# Editing a minibinder against FlgA

The target is the flagella basal body P-ring formation protein FlgA C-terminal domain-containing protein from Sphingomonadales.

Target sequence: MAQAQFADPADIDLAVAQFTGLPIGAEGGARQLTDRRLRLARCNTPLALSWHGSARANVVVECPDRGGWRIFVPVREAQREQVASEAPLVSRGDSVSVAVAGPGFTVSQVGEAMDSGAAGEWVRVRIAGRRDVLRARVERPGVVVLPLS

Starting binder, 72 residues: QLSNLSVIVLTRVEIDENSAFLEFIIVSPKKGERRSRKVTFSLKGLTSSEAILLRVARKAMETYEELAAEEQ

The two are predicted to dock like this:
């Protein structure tokens, strides 16, 4: 496969992980790695990324070159809660992504909300497979953050 | 406009009972290269989910800062 003539799928993966702030495969991040068989022209400008859809179901990755391209990268829904317009951003019993963010990285795990909360409110969360709870702040639908000191 | 800056992204995180794994991808425009940094470290002795996540995030911060220094 001629890598010099085509965009490297790994570059797309990198851009999407940076844009979502979450690793590929995490809730809220890209659902899976970009298909290696994808044959898109090498992009001579920085890729432009944006959210697509009301629930941020996809990341649009665009090469802004003349004659460039645009693809839609599916995002793992951080679940059900992201579309609840009548409820707080996180509801008790919901599956959530628990994230700790830094400059250019996010560490996250899937958990269950033990409290309901609106943006900026703190909720208890139990990480999947564990019995203890932690407290994290609601950032957006289905996503809670634990501040890195 | 930022195409000449190095990019460092944490792309994989795996957390087990006693250890964690991190993978960063680094794109170095001035070197014309893409590389991977993988780190495995112990979580032994940590009993709370909060302590574990913060330990992992602090290690990620340390690794990110090391990579950033290498890319300057």
């Amino acid at each position: 496969m001629a890598q010099a003539q085509f965009a490297d799928p790994a570059d797309i993966d990198l851009a999407v992980a940076q844009f979502t702030g979450l690793p590929i495969g995490a809730e809220g991040g890209a659902r899976q790695l970009t298909d290696r068989r994808l044959r898109l022209a090498r992009c001579n400008t920085p890729l432009a990324l944006s959210w697509h859809g009301s629930a941020r179901a996809n990341v649009v990755v665009e090469c802004p070159d003349r004659g460039g391209w645009r693809i839609f990268v599916p995002v793992r829904e951080a679940q059900r809660e992201q579309v609840a317009s009548e409820a707080p951003l996180v509801s008790r019993g919901d599956s959530v992504s628990v994230a700790v963010a830094g400059p250019g990285f996010t560490v996250s795990q899937v958990g269950e909300a033990m409290d309901s909360g609106a943006a900026g409110e703190w909720v208890r969360v139990r990480i999947a497979g564990r019995r203890d709870v932690l407290r994290a702040r609601v950032e957006r639908p289905g996503v809670v953050v634990l501040p890195l000191s | 406009q930022l195409s000449n800056l190095s990019v460092i992204v944490l792309t994989r995180v795996e957390i087990d009972e006693n250890s964690a794994f991190l993978e960063f991808i680094i794109v170095s425009p001035k070197k014309g290269e893409r590389r991977s940094r993988k780190v495995t470290f112990s979580l032994k002795g940590l009993t709370s989910s909060e302590a574990i996540l913060l330990r992992v995030a602090r290690k990620a911060m340390e690794t990110y800062e090391e990579l950033a220094a290498e890319e300057q």

Every structure here, and every gain, loss or tie, is computed rather than measured.

## Valine in place of Arg12

True or false: with valine in place of Arg12, the binder is predicted to bind less tightly than the baseline, our starting design. False; binding is roughly equal. Neither side chain makes steady contact with the target from this spot on the binder's first strand. Arg12 stays.

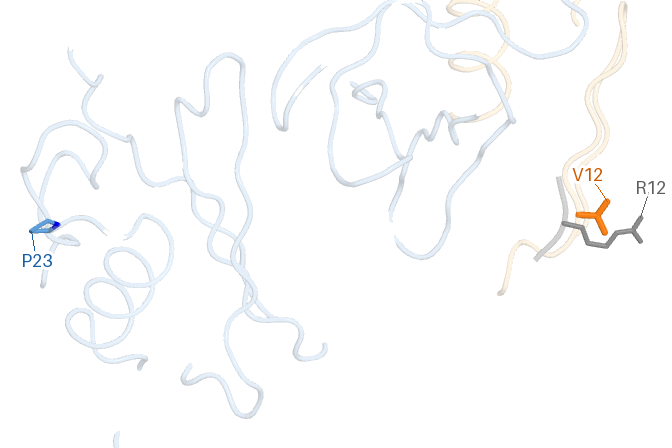
Valine in place of Arg12 near target Pro23, with the old side chain gray, the new one orange and target residues blue. Throughout, dashed lines are the polar contacts of just the one model drawn; some don't hold up in repeat predictions, and the text doesn't count them.

## Tryptophan in place of Thr47

Is tryptophan in place of the binder's Thr47 enhancing, neutral or detrimental to predicted affinity? Neutral. This loop residue hydrogen-bonds to target Arg130 through its backbone, which tryptophan does equally well. The baseline is unchanged.

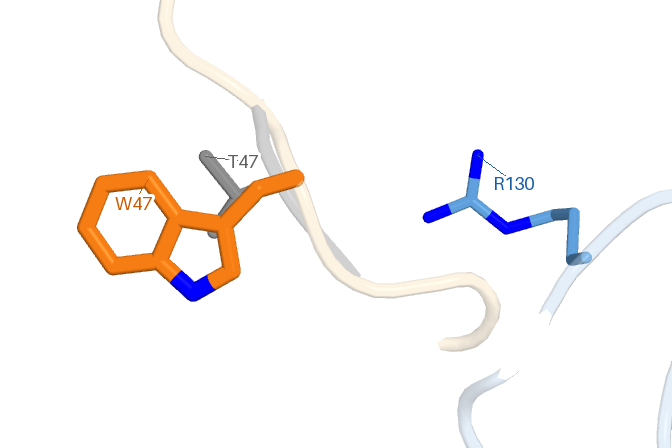
Tryptophan in place of Thr47, overlaid beside target Arg130.

## Histidine in place of Ile15

How is modelled binding affected by histidine in place of Ile15? Negatively. On the binder's first strand, isoleucine rests against target Gln109. Histidine keeps that contact and adds a hydrogen bond, and binder Ser49 gains contact with target Ile127, but the pose shifts. The new bond may not repay that rearrangement, and Ile15 stays.

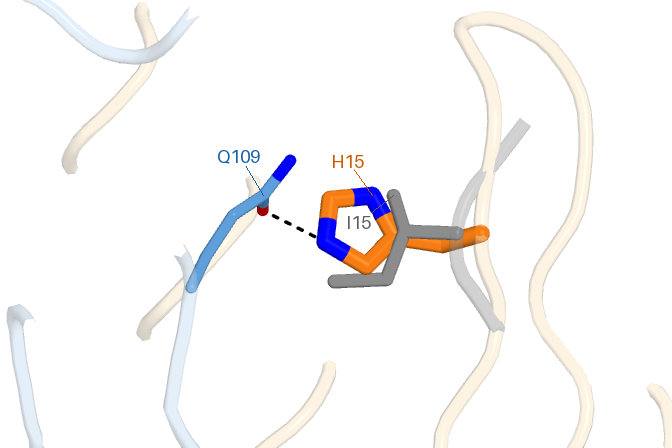
Histidine in place of Ile15, overlaid beside target Gln109.

## Phenylalanine in place of Leu53

Consider phenylalanine in place of Leu53, on the binder's helix. Does it raise, lower or preserve predicted binding? It lowers it. Leucine touches target Gln109 and Leu146. The ring gives up Leu146 and spreads across Val98 to Val100 and Val107 to Gln109. Meanwhile, binder Leu54 loses target Leu148, and binder Val56 loses target Val107. The extra bulk seems to cost its neighbours their fit, so leucine remains.

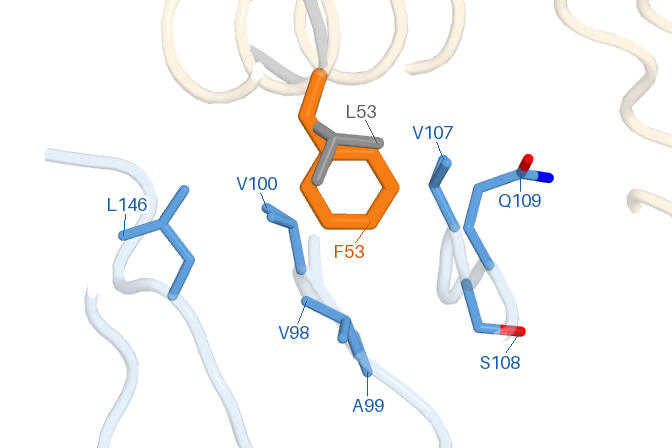
Phenylalanine in place of Leu53, overlaid among target residues including Val100, Val107, Gln109 and Leu146.

## Arginine in place of Met61

With arginine in place of Met61, is the binder expected to hold on as well as before? Yes, and even better. From the helix, methionine touches target Pro103, Phe105 and Leu148. Arginine keeps the last two and adds a hydrogen bond to the backbone of target Ser149. Its hydrocarbon stem can pack while its tip donates a bond, which probably explains the gain. This candidate becomes the baseline.

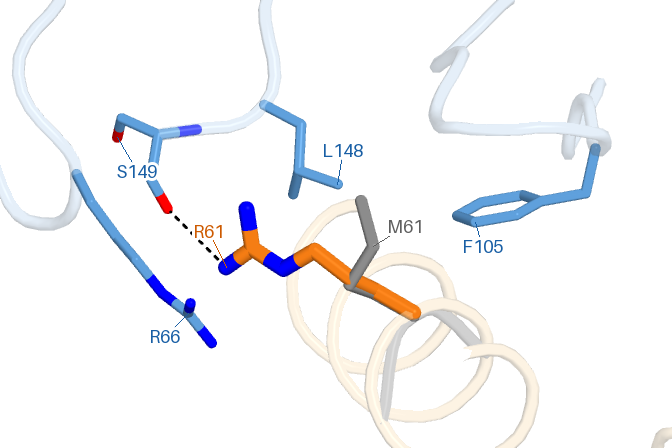
Arginine in place of Met61, overlaid with target Arg66, Phe105, Leu148 and Ser149.

## Leucine in place of Glu50

Does predicted binding get worse or better with leucine in place of Glu50? Worse, most likely. Both residues lie against target Leu146 from the binder's helix, but binder Arg61 now loses its bond to target Ser149. Removing a negative charge near target Arg70 may also hurt. Glu50 is kept.

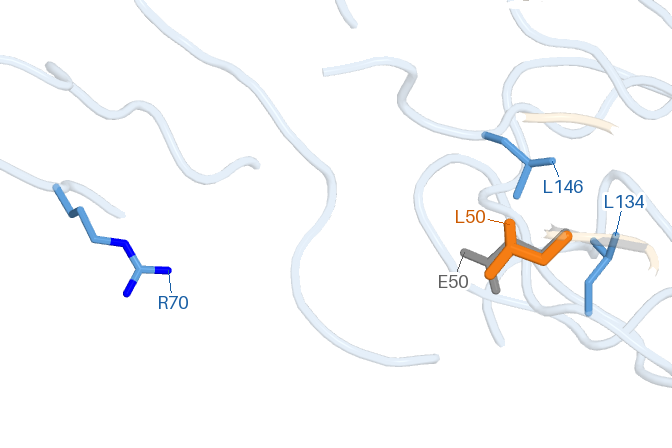
Leucine in place of Glu50, with target Arg70, Leu134 and Leu146.

## Tyrosine in place of Ala57

True or false: tyrosine in place of Ala57 weakens modelled binding. True. This helix alanine sits against target Val100 and Leu148. Tyrosine also reaches Gly102, Phe105 and Val107, but the pose shifts: binder Arg61 loses target Leu148 and Ser149, and binder Tyr64 loses target Pro103. The space appears too tight for a ring, and alanine stays.

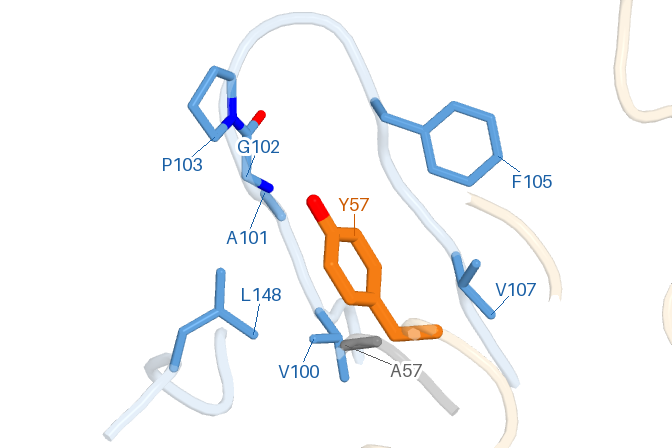
Tyrosine in place of Ala57, among target residues including Val100, Phe105, Val107 and Leu148.

## Phenylalanine in place of Arg61

How would you classify phenylalanine in place of Arg61: enhancing, neutral or detrimental? Detrimental, by prediction. The ring meets target Pro103 and Phe105 but gives up Leu148 and the Ser149 hydrogen bond, and binder Ala57 loses Leu148 too. Like methionine, it lacks a hydrogen-bonding tip, which may be why arginine outdoes both. Arg61 remains.

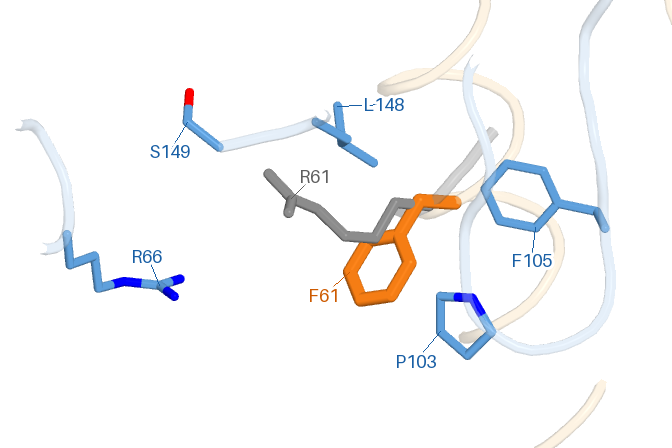
Phenylalanine in place of Arg61, with target Arg66, Pro103, Phe105, Leu148 and Ser149.

## Tryptophan in place of Phe24

What does tryptophan in place of Phe24 do to computed binding? Very little. Phenylalanine, on the binder's second strand, has no steady target contact. The larger ring reaches target Phe105, but that apparently adds little, and the baseline stands.

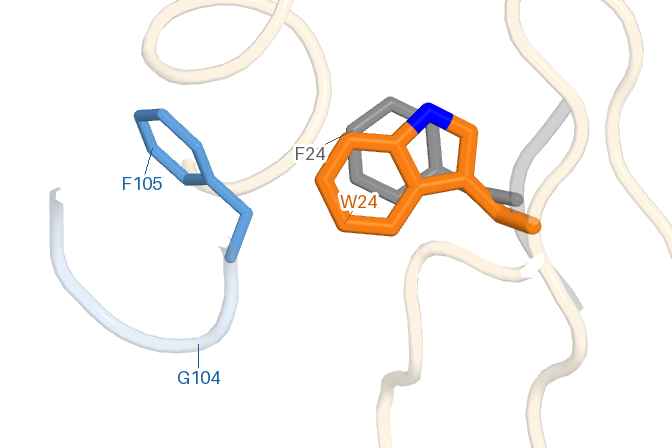
Tryptophan in place of Phe24, near target Gly104 and Phe105.

## Phenylalanine in place of Tyr64

Take phenylalanine in place of Tyr64, on the binder's helix. Does predicted binding rise, fall or hold? It holds. Either ring lies against target Pro103, Gly104 and Phe105, suggesting that the hydroxyl is dispensable. Tyr64 stays.

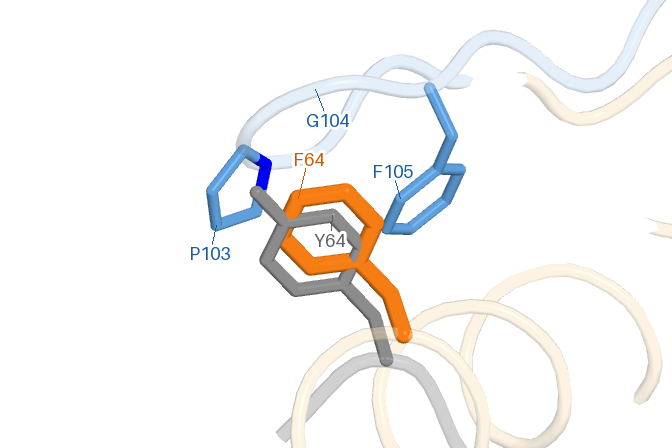
Phenylalanine in place of Tyr64, against target Pro103, Gly104 and Phe105.

## Arginine in place of Val9

Is the candidate with arginine in place of Val9 predicted to grip as well as the baseline? Yes, and better still. Neither residue steadily touches the target from the binder's first strand. Elsewhere, binder Glu65 gains a salt bridge with target Arg66, so the benefit may be indirect; the contacts do not show how it arises. Arg9 joins the baseline.

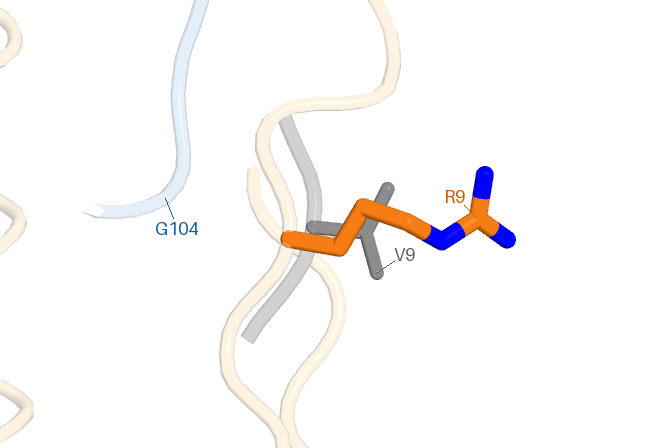
Arginine in place of Val9, near target Gly104.

## Glutamine in place of Ser49

Can you tell whether glutamine in place of Ser49 makes modelled binding worse or better? Much worse, most likely. Early in the binder's helix, the serine side chain hydrogen-bonds to target Arg130 and Asp132. Glutamine keeps the backbone bond to Asp132, but its side chain merely presses against those two residues and Ile127. Binder Thr47 also loses its bond to Arg130. Glutamine is polar too, but probably too long for this network. Ser49 is kept.

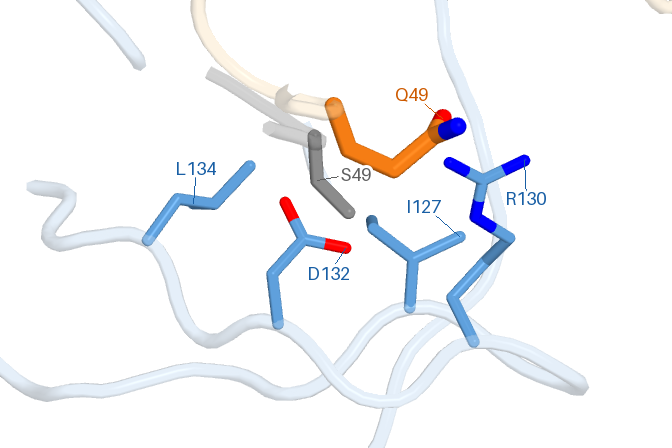
Glutamine in place of Ser49, with target Ile127, Arg130, Asp132 and Leu134.

## Leucine in place of Ile25

True or false: leucine in place of Ile25 loosens predicted binding. False; it is about the same. Neither isomer makes steady target contact from the binder's second strand, and Ile25 stays.

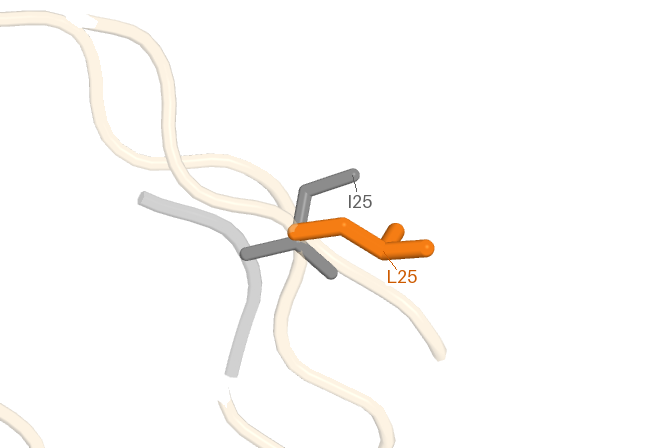
Leucine in place of Ile25, with no target residue close enough to draw.

## Arginine in place of Lys38

Is arginine in place of Lys38 expected to enhance affinity, harm it or be neutral? It is neutral. The edit keeps a positive charge on the binder's third strand, with no steady target contact before or after. Lys38 remains.

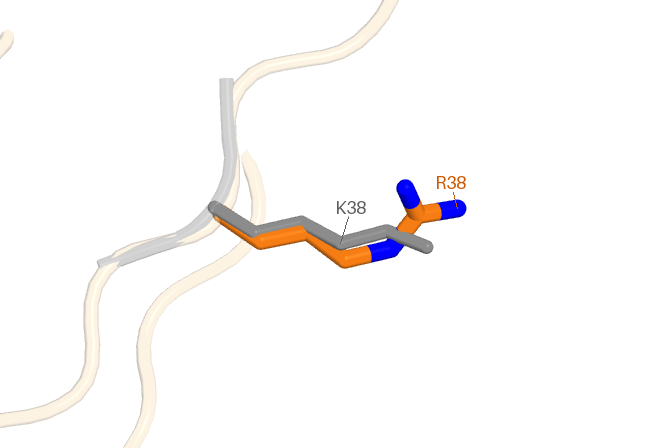
Arginine in place of Lys38, with no target residue near enough to show.

## Arginine in place of Ala57

How does predicted binding respond to arginine in place of Ala57? It suffers. Arginine keeps target Val100, trades Leu148 for Phe105 and hydrogen-bonds to the backbone of Ala101, while binder Leu53 gains Val100. But binder Arg61 loses target Leu148 and parts from the like-charged Arg66. As with tyrosine, a large residue here seems to crowd Arg61, so alanine stays.

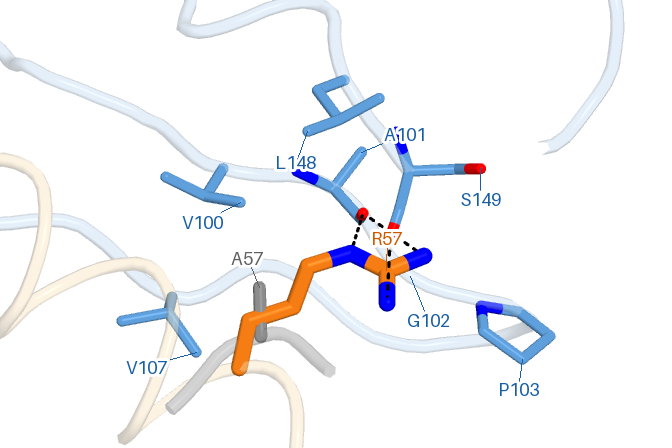
Arginine in place of Ala57, among target residues including Val100, Ala101 and Leu148.

## Alanine in place of Leu10

Consider alanine in place of Leu10, on the binder's first strand. Does it raise, lower or preserve computed binding? It raises it. Alanine retains leucine's contact with target Phe105 and gains a backbone-to-backbone hydrogen bond with Gly104. The smaller side chain probably lets the two chains draw closer. This edit is carried forward.

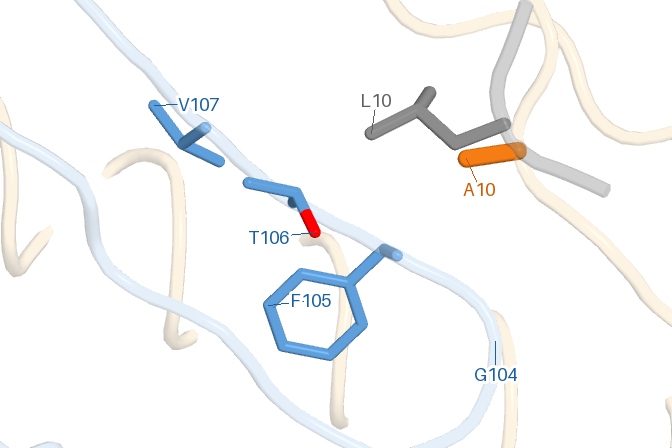
Alanine in place of Leu10, beside target Gly104, Phe105, Thr106 and Val107.

## What this target wants from a binder

The best design carries Arg9, Ala10 and Arg61. It is predicted to bind far better than the starting design, with a confidently modelled interface.

Final sequence: QLSNLSVIRATRVEIDENSAFLEFIIVSPKKGERRSRKVTFSLKGLTSSEAILLRVARKARETYEELAAEEQ

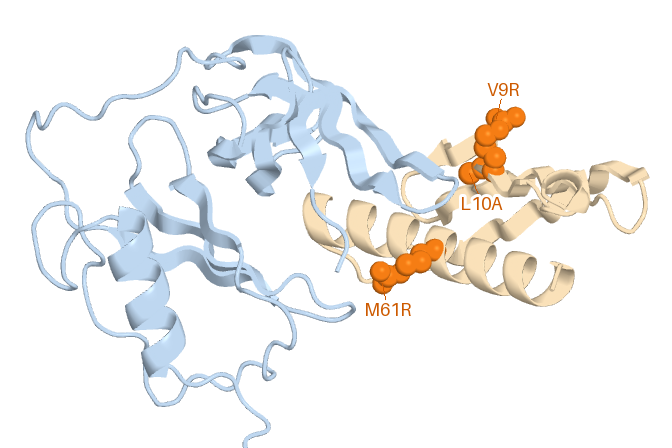
The final complex, with the target pale blue, the binder pale orange and the changed side chains as orange spheres.

The predictions favor a helix that fits closely against the target's hydrophobic patch of Val100, Phe105, Val107, Leu146 and Leu148. Binder Leu54, Val56, Ala57 and Ala60 cover it, with Leu53 against target Gln109 and an aromatic ring at binder position 64 against the Pro103 loop. Alongside, the binder's first strand does best with small Ala10 and nonpolar Ile15; Arg9 helps without steady contact.

They also favor polar anchors toward both ends of the helix. At one end, short Ser49 bonds to target Arg130 and Asp132, supported by the binder's backbone at position 47, while binder Glu50 pairs with target Arg70. At the other, binder Arg61 reaches the target's Ser149 backbone and binder Glu65 pairs with target Arg66.

The models argue against enlarging binder positions 49, 53 or 57, and against replacing Glu50 or Arg61 with hydrophobic residues. Here, a new contact is seldom worth disturbing those already in place.